Interviewer: The target is a DUF2384 domain-containing protein from Rhodoferax sp.: MPVTASVPTTQPDPGIVLAKATLKAATLLGFTGTVLGKVIGLSEASISRIGMGGRPLQPHTKEGELAALLVRTFSALDAMVGNDPQCRLAWLTSHNKALNGTPKDLMQTVQGLVLVTGYLDSMRTKI

The starting minibinder is: SPPASDEESPEEALEDFRRAKQSIEQAKASGDEEYLAILRENQPKDPEGVYEAFLREMGDELSEEERAELESLMDYIERELQ

Structure prediction before any mutation:
Amino acid sequence: MPVTASVPTTQPDPGIVLAKATLKAATLLGFTGTVLGKVIGLSEASISRIGMGGRPLQPHTKEGELAALLVRTFSALDAMVGNDPQCRLAWLTSHNKALNGTPKDLMQTVQGLVLVTGYLDSMRTKI
Amino acid sequence: SPPASDEESPEEALEDFRRAKQSIEQAKASGDEEYLAILRENQPKDPEGVYEAFLREMGDELSEEERAELESLMDYIERELQ
């Protein structure tokens, strides 16, 4: 007998929703599974299972919170560069003087991800 | 200071493969071509190596039935996301 979990899938699982958004952001940022794993604190094996749609990213875990920051970072960067893949890549891979580092490298640490997210959020409001 | 666990028990990992099949089936049935494209784009370059590494680490903890199921799941997933 079904309980609440038997409701037909018109109610998307929040962990699957976050996983989908995270994979989309990683793809658009040009991140390999290795880089994504370093950003959100998961092994390549766990990233592989997420990548096949098999593992949710629960929003209230350490990994889920980092994944949400990554999605927010992508959104802020995309807004700044006008959905331009070449500009996104150039920004991510170039030394940024204000951040004192390369954004892609910085994002692979918790402190760096927070710094990059905050920087981009401040730039978004200057439009 | 509990460490962040990034690996699950063999049972949890097998459930991830079961869920992967369900996710692919649901995306196909609902016509979610964007999600299918995302999954295909995120496949590892060496999917057989990933599968063999899993079996090397955890395969002895699976029953013969679970190993056969895993092989069937991986064949399905690889076929659909190639």

All structures, and all verdicts on whether binding rises, falls or holds, are computed rather than measured.

Does editing the binder's Arg19 to Gln make it a poorer binder?

Designer: Yes, it is predicted to be poorer. In helix 1, Arg19 hydrogen-bonds to the backbone of target Gly54 and rests against Pro56. The shorter Gln still touches Gly54 but loses both interactions, so reach probably matters. The starting design remains the incumbent.

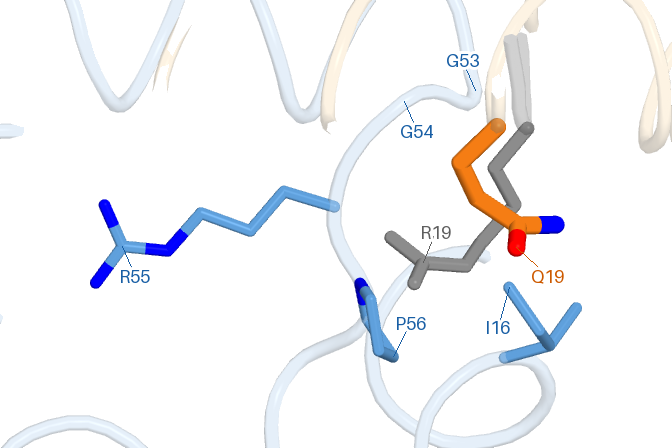
Arg19 to Gln near target Gly54 and Pro56, with the old side chain gray, the new one orange and target residues blue. In every panel, a dashed line is a polar contact in that particular model; the description keeps to bonds found in a majority of the models.

Interviewer: Characterise the outcome of Glu8 to Trp with Asp16 to Tyr.

Designer: Predicted binding is severely impaired. Loop residue Glu8 loses its salt bridge to target Arg55, Asp16 in helix 1 loses its own to target Arg49, and the pose shifts. Aromatic rings seem poor substitutes for acids beside these arginines, though the two effects are not separated.

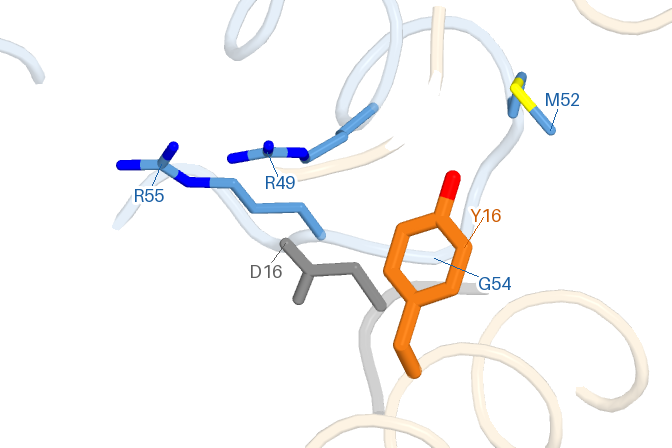
Asp16 to Tyr near target Arg49, Gly54 and Arg55.

Interviewer: What consequence does Ala20 to Phe with Pro44 to Tyr have?

Designer: Modelled binding becomes weaker. Phe20 in helix 1 touches target Gly53 as well as Met52. Loop position 44, previously just grazing the target, now hydrogen-bonds to its backbone at Ala26, Thr27 and Phe31. But the binder shifts, and its Phe17, Leu39 and Asn42 lose packing, which may outweigh the gains.

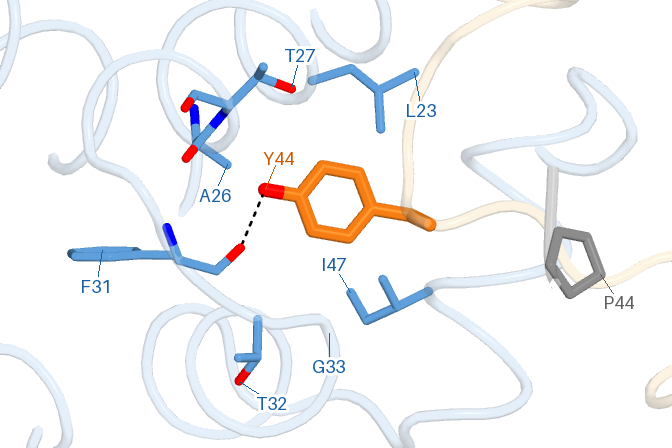
Pro44 to Tyr near target Ala26, Thr27 and Phe31, with the old binder overlaid on the new pose.

Interviewer: Does Val50 to Lys leave binding intact?

Designer: Yes, essentially untouched in the prediction. Val50 in helix 3 only brushes target Ser48, and Lys makes no lasting contact, so little seems at stake. The incumbent keeps Val.

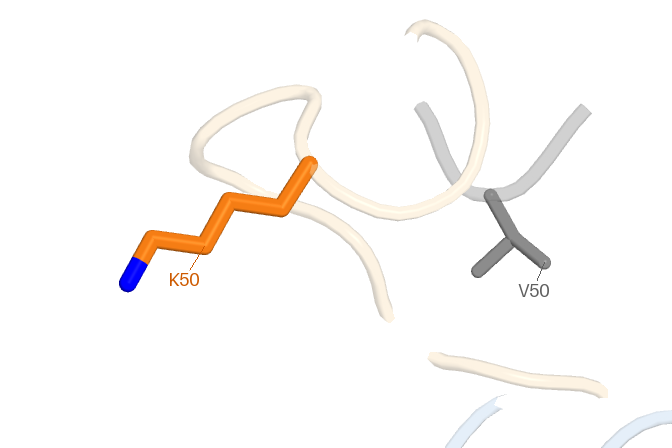
Val50 to Lys, with the old binder overlaid on the new pose and no target residue near enough to draw.

Interviewer: Is Ala20 to Leu an upgrade?

Designer: No, a predicted downgrade. Leu keeps the contact with target Met52 and adds Gly53, but the binder's Arg19 and Ser23 lose their hydrogen bonds to the target backbone. Extra bulk probably props helix 1 away from that loop.

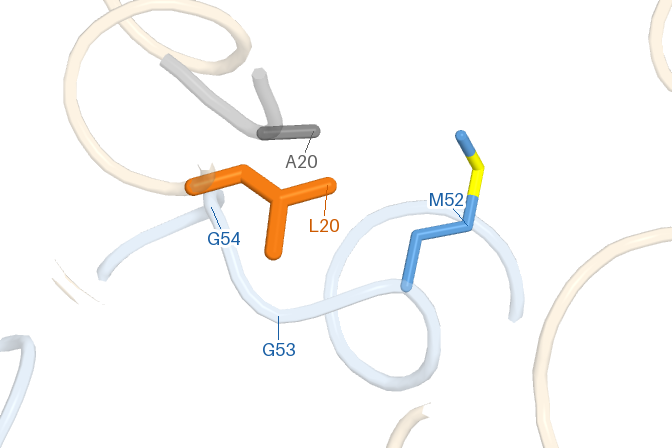
Ala20 to Leu beside target Met52, Gly53 and Gly54.

Interviewer: Is the Ala20 to Tyr variant a poorer binder than the incumbent?

Designer: Yes, far poorer by prediction. No reliable pose emerges, so there are no new contacts to read. Taken with Leu and Phe, it suggests that the space against target Met52 suits a small side chain.

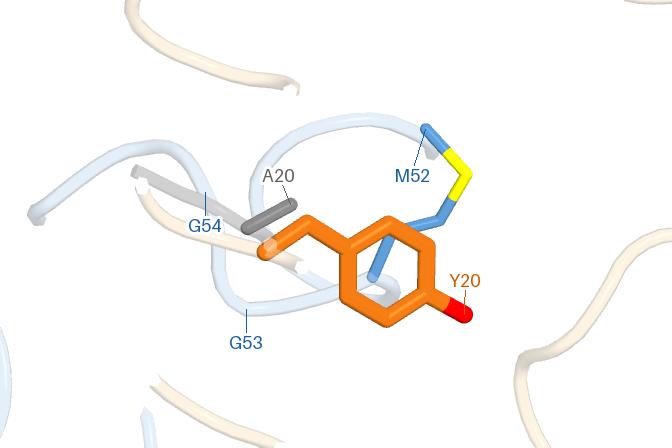
Ala20 to Tyr beside target Met52, Gly53 and Gly54.

Interviewer: How would you characterise Arg19 to Met with Tyr35 to Met?

Designer: Expected binding is greatly impaired, and the binder cannot be placed with confidence. Met cannot reproduce Arg19's hydrogen bond to target Gly54, and helix 2 gives up the ring lying against target Lys20. Either loss could contribute.

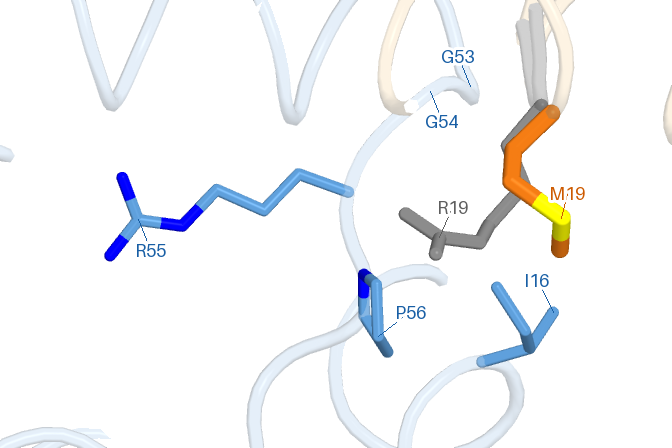
Arg19 to Met near target Ile16, Gly54 and Pro56.

Interviewer: What does Glu8 to Pro do to binding?

Designer: It weakens in the model. Pro touches target Arg49 but cannot replace the salt bridge to Arg55. This basic patch apparently prefers an acid in the binder's loop.

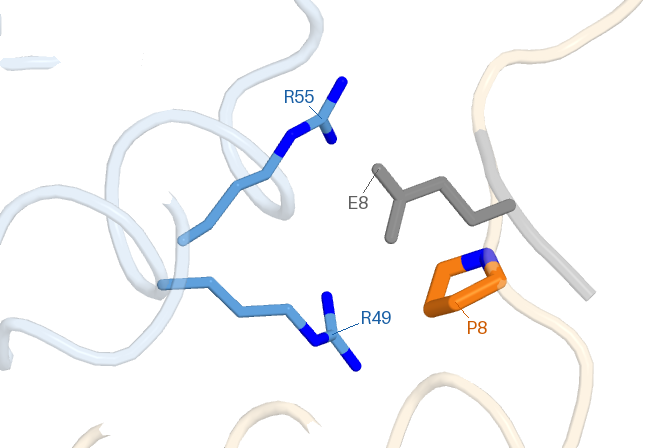
Glu8 to Pro near target Arg49 and Arg55.

Interviewer: Does Phe17 to Trp with Gln43 to Ile leave binding intact?

Designer: No, the pair impairs predicted binding. In helix 1, Trp17 still meets target Met52 but loses Arg49. In the loop, Ile43 drops Gln's hydrogen bond to the backbone of target Gly51. Binder Ile77 also leaves Met52. Neither edit can be blamed alone.

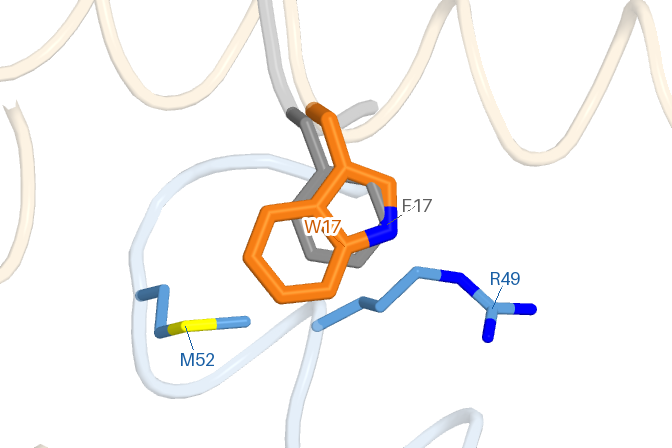
Phe17 to Trp beside target Arg49 and Met52.

Interviewer: Is Pro10 to Ala an upgrade?

Designer: Yes, a predicted upgrade, and it becomes the incumbent. Neither residue keeps in touch with the target, so contacts do not explain it. Ala might subtly change how helix 1 begins.

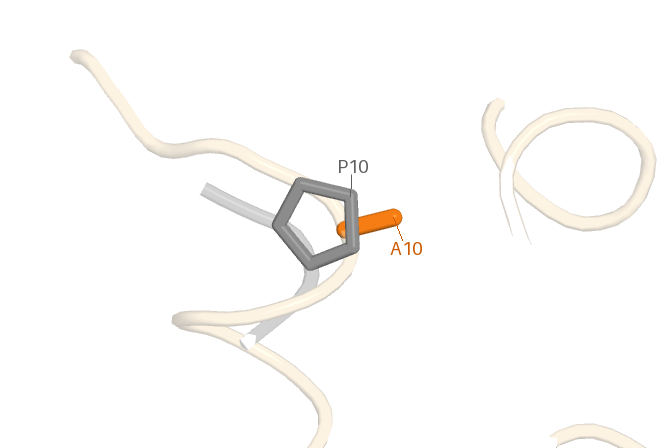
Pro10 to Ala, with no target residue near enough to draw.

Interviewer: Does Ser23 to Asn make that incumbent a poorer binder?

Designer: No, it is modelled as a better one, and the edit is carried forward. From helix 1, both residues hydrogen-bond to the backbone of target Gly53. Elsewhere, binder Asn42 gains a hydrogen bond to the backbone of target Leu23, and binder Met74 reaches target Met52. The longer amide may preserve its bond while letting the other helices settle.

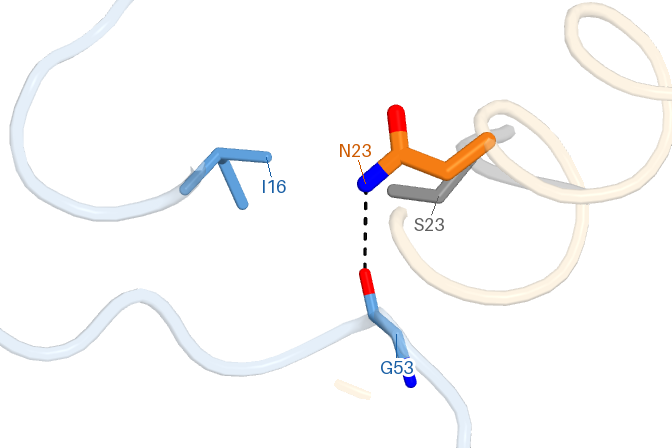
Ser23 to Asn near target Ile16 and Gly53.

Interviewer: Characterise the outcome of Glu7 to Gly with Pro47 to Phe.

Designer: Computed binding improves, and both edits join the incumbent. Loop position 7 has no persistent contact before or after. Phe47 in helix 3 reaches target Met52, which Pro did not, and binder Pro44 settles against target Ser48 and Met52, although binder Gln43 loses its hydrogen bond. Fuller burial of the methionine is a plausible cause, but this step isolates neither edit.

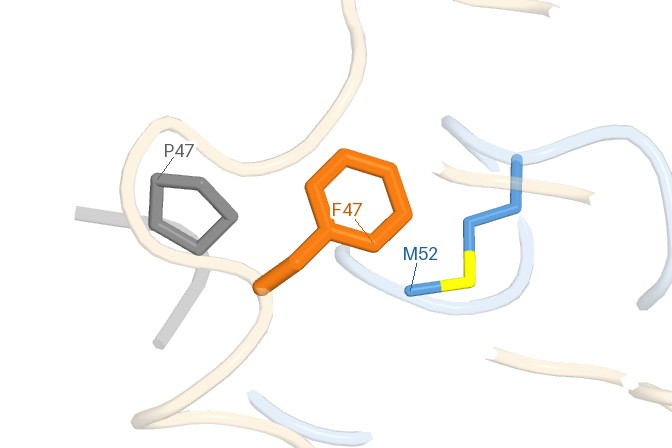
Pro47 to Phe beside target Met52.

Interviewer: What consequence does Ala4 to Gln with Ala13 to Asn have?

Designer: Practically none for predicted binding. Loop position 4 skims target Ser43 and Ala45 either way. In helix 1, Asn13 turns a glancing contact with target Arg49 into a hydrogen bond, perhaps worth little in competition with water. Neither edit is kept.

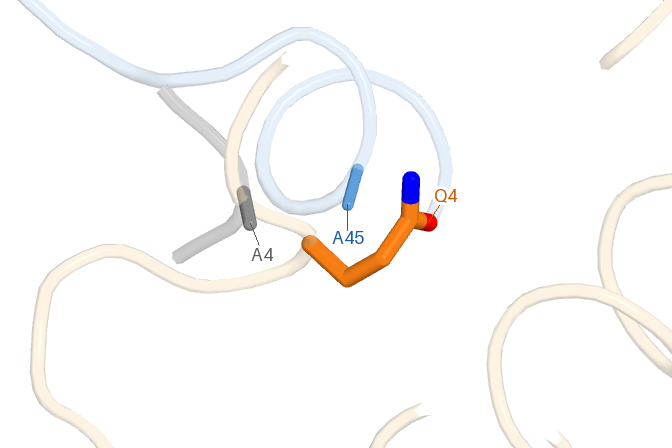
Ala4 to Gln near target Ala45.

Interviewer: Does Gln43 to Asn leave binding intact?

Designer: Yes, it is expected to stay about the same. In this incumbent Gln43 only grazes target Gly51, and the shorter amide does likewise. Gln stays.

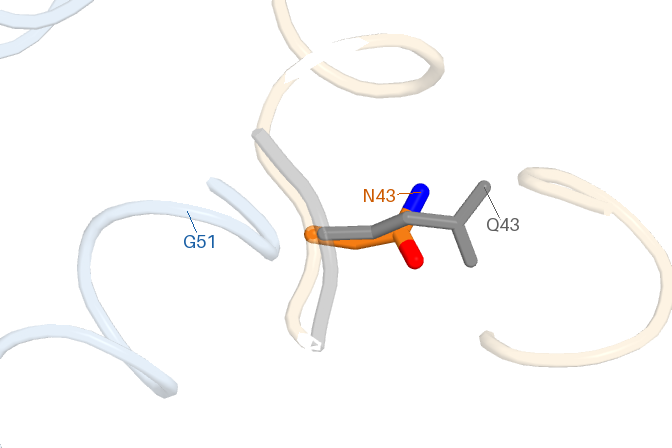
Gln43 to Asn near target Gly51.

Interviewer: Is Phe17 to Val an upgrade?

Designer: No, more of a sidegrade in the prediction, and it is not adopted. Val gives up target Met52 and scarcely reaches Arg49. Other residues around Met52, now including binder Phe47, may make this ring dispensable.

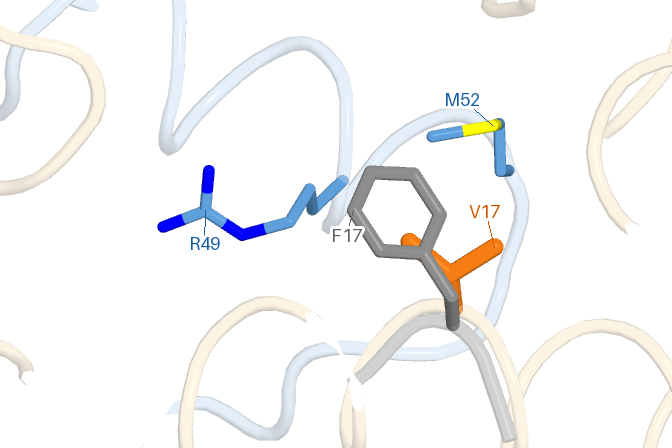
Phe17 to Val near target Arg49 and Met52.

Interviewer: Is the variant with Gln22 to Glu and Ile38 to Glu a poorer binder?

Designer: Yes, predicted to be much poorer, with a different pose. Position 22 in helix 1 has no stable target contact either way. Ile38 in helix 2 lies against target Lys20, Leu23 and Lys24, and Glu holds none of them. The leucine and lysine stems probably form a greasy patch unsuited to a charge, though Glu22 may contribute.

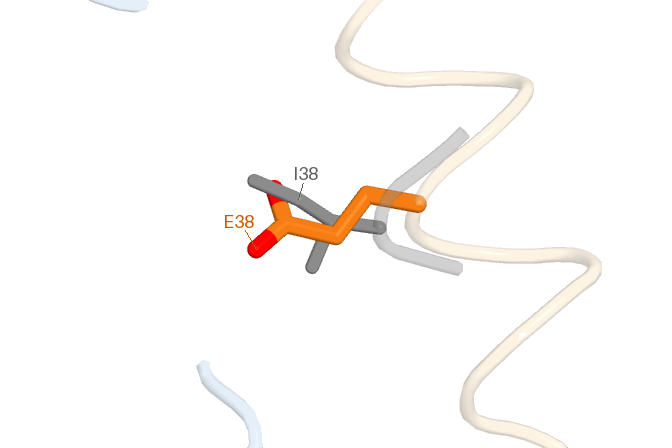
Ile38 to Glu, with the old binder overlaid on the new pose.

Interviewer: How would you characterise Ile38 to Trp?

Designer: Modelled binding is sharply impaired. Trp retains target Lys20 and Leu23 but loses Lys24. Binder Glu34 also loses its salt bridge to that lysine, and binder Glu41 leaves target Thr27. Being hydrophobic seems insufficient, as the side chain must also fit.

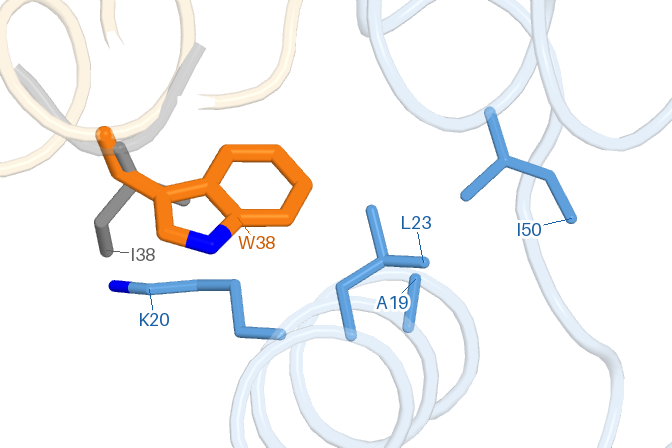
Ile38 to Trp near target Lys20 and Leu23, with the old binder overlaid on the new pose.

Interviewer: What consequence does Gln43 to Tyr have?

Designer: Predicted binding becomes far weaker, with no trustworthy pose. Gln's faint contact with target Gly51 hardly explains that. Since Asn is tolerated, the large ring may crowd the target's surface or disturb the binder's loop.

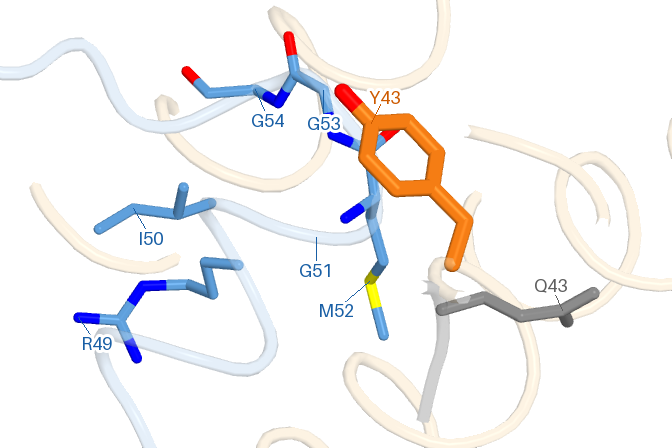
Gln43 to Tyr near target Gly51 and Met52, with the variant overlaid on the earlier pose.

Interviewer: Which design is best overall?

Designer: The incumbent carrying Glu7 to Gly, Pro10 to Ala, Ser23 to Asn and Pro47 to Phe. It is predicted to bind far better than the start, with a confidently modelled interface.

Its sequence is: SPPASDGESAEEALEDFRRAKQNIEQAKASGDEEYLAILRENQPKDFEGVYEAFLREMGDELSEEERAELESLMDYIERELQ

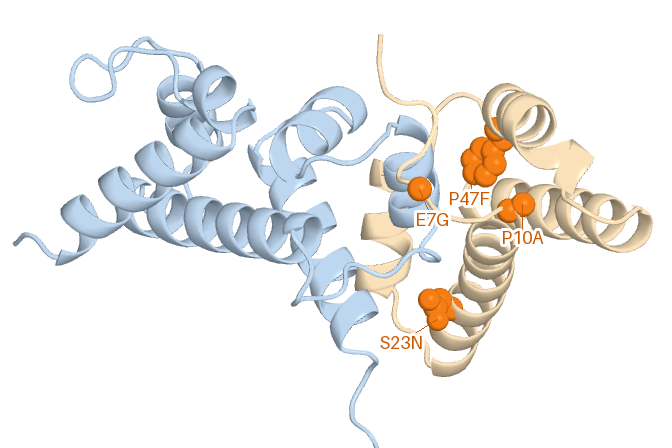
The whole final complex, with the target pale blue, the binder pale orange and side chains that differ from the start as orange spheres.

Interviewer: What does this target want from a binder?

Designer: The predictions favor a hydrophobic cradle for target Met52, formed by the binder's Ala20, Leu39, Pro44, Phe47, Met74, Ile77 and Leu81, with Phe17 replaceable by Val. Beside it, they favor binder Arg19 and Asn23 hydrogen-bonding to the backbone of target Gly54 and Gly53, and acids at binder positions 8 and 16 facing target Arg49 and Arg55.

On helix 2, they favor a medium-sized hydrophobic residue, Ile38, with nearby Asp32 and Glu34 pairing with target Lys20 and Lys24. Away from the interface, they prefer Ala to Pro at binder position 10. They argue against enlarging Ala20, placing a charge or large ring at 38, putting Tyr at 43, and gaining new contacts at the cost of the established fit.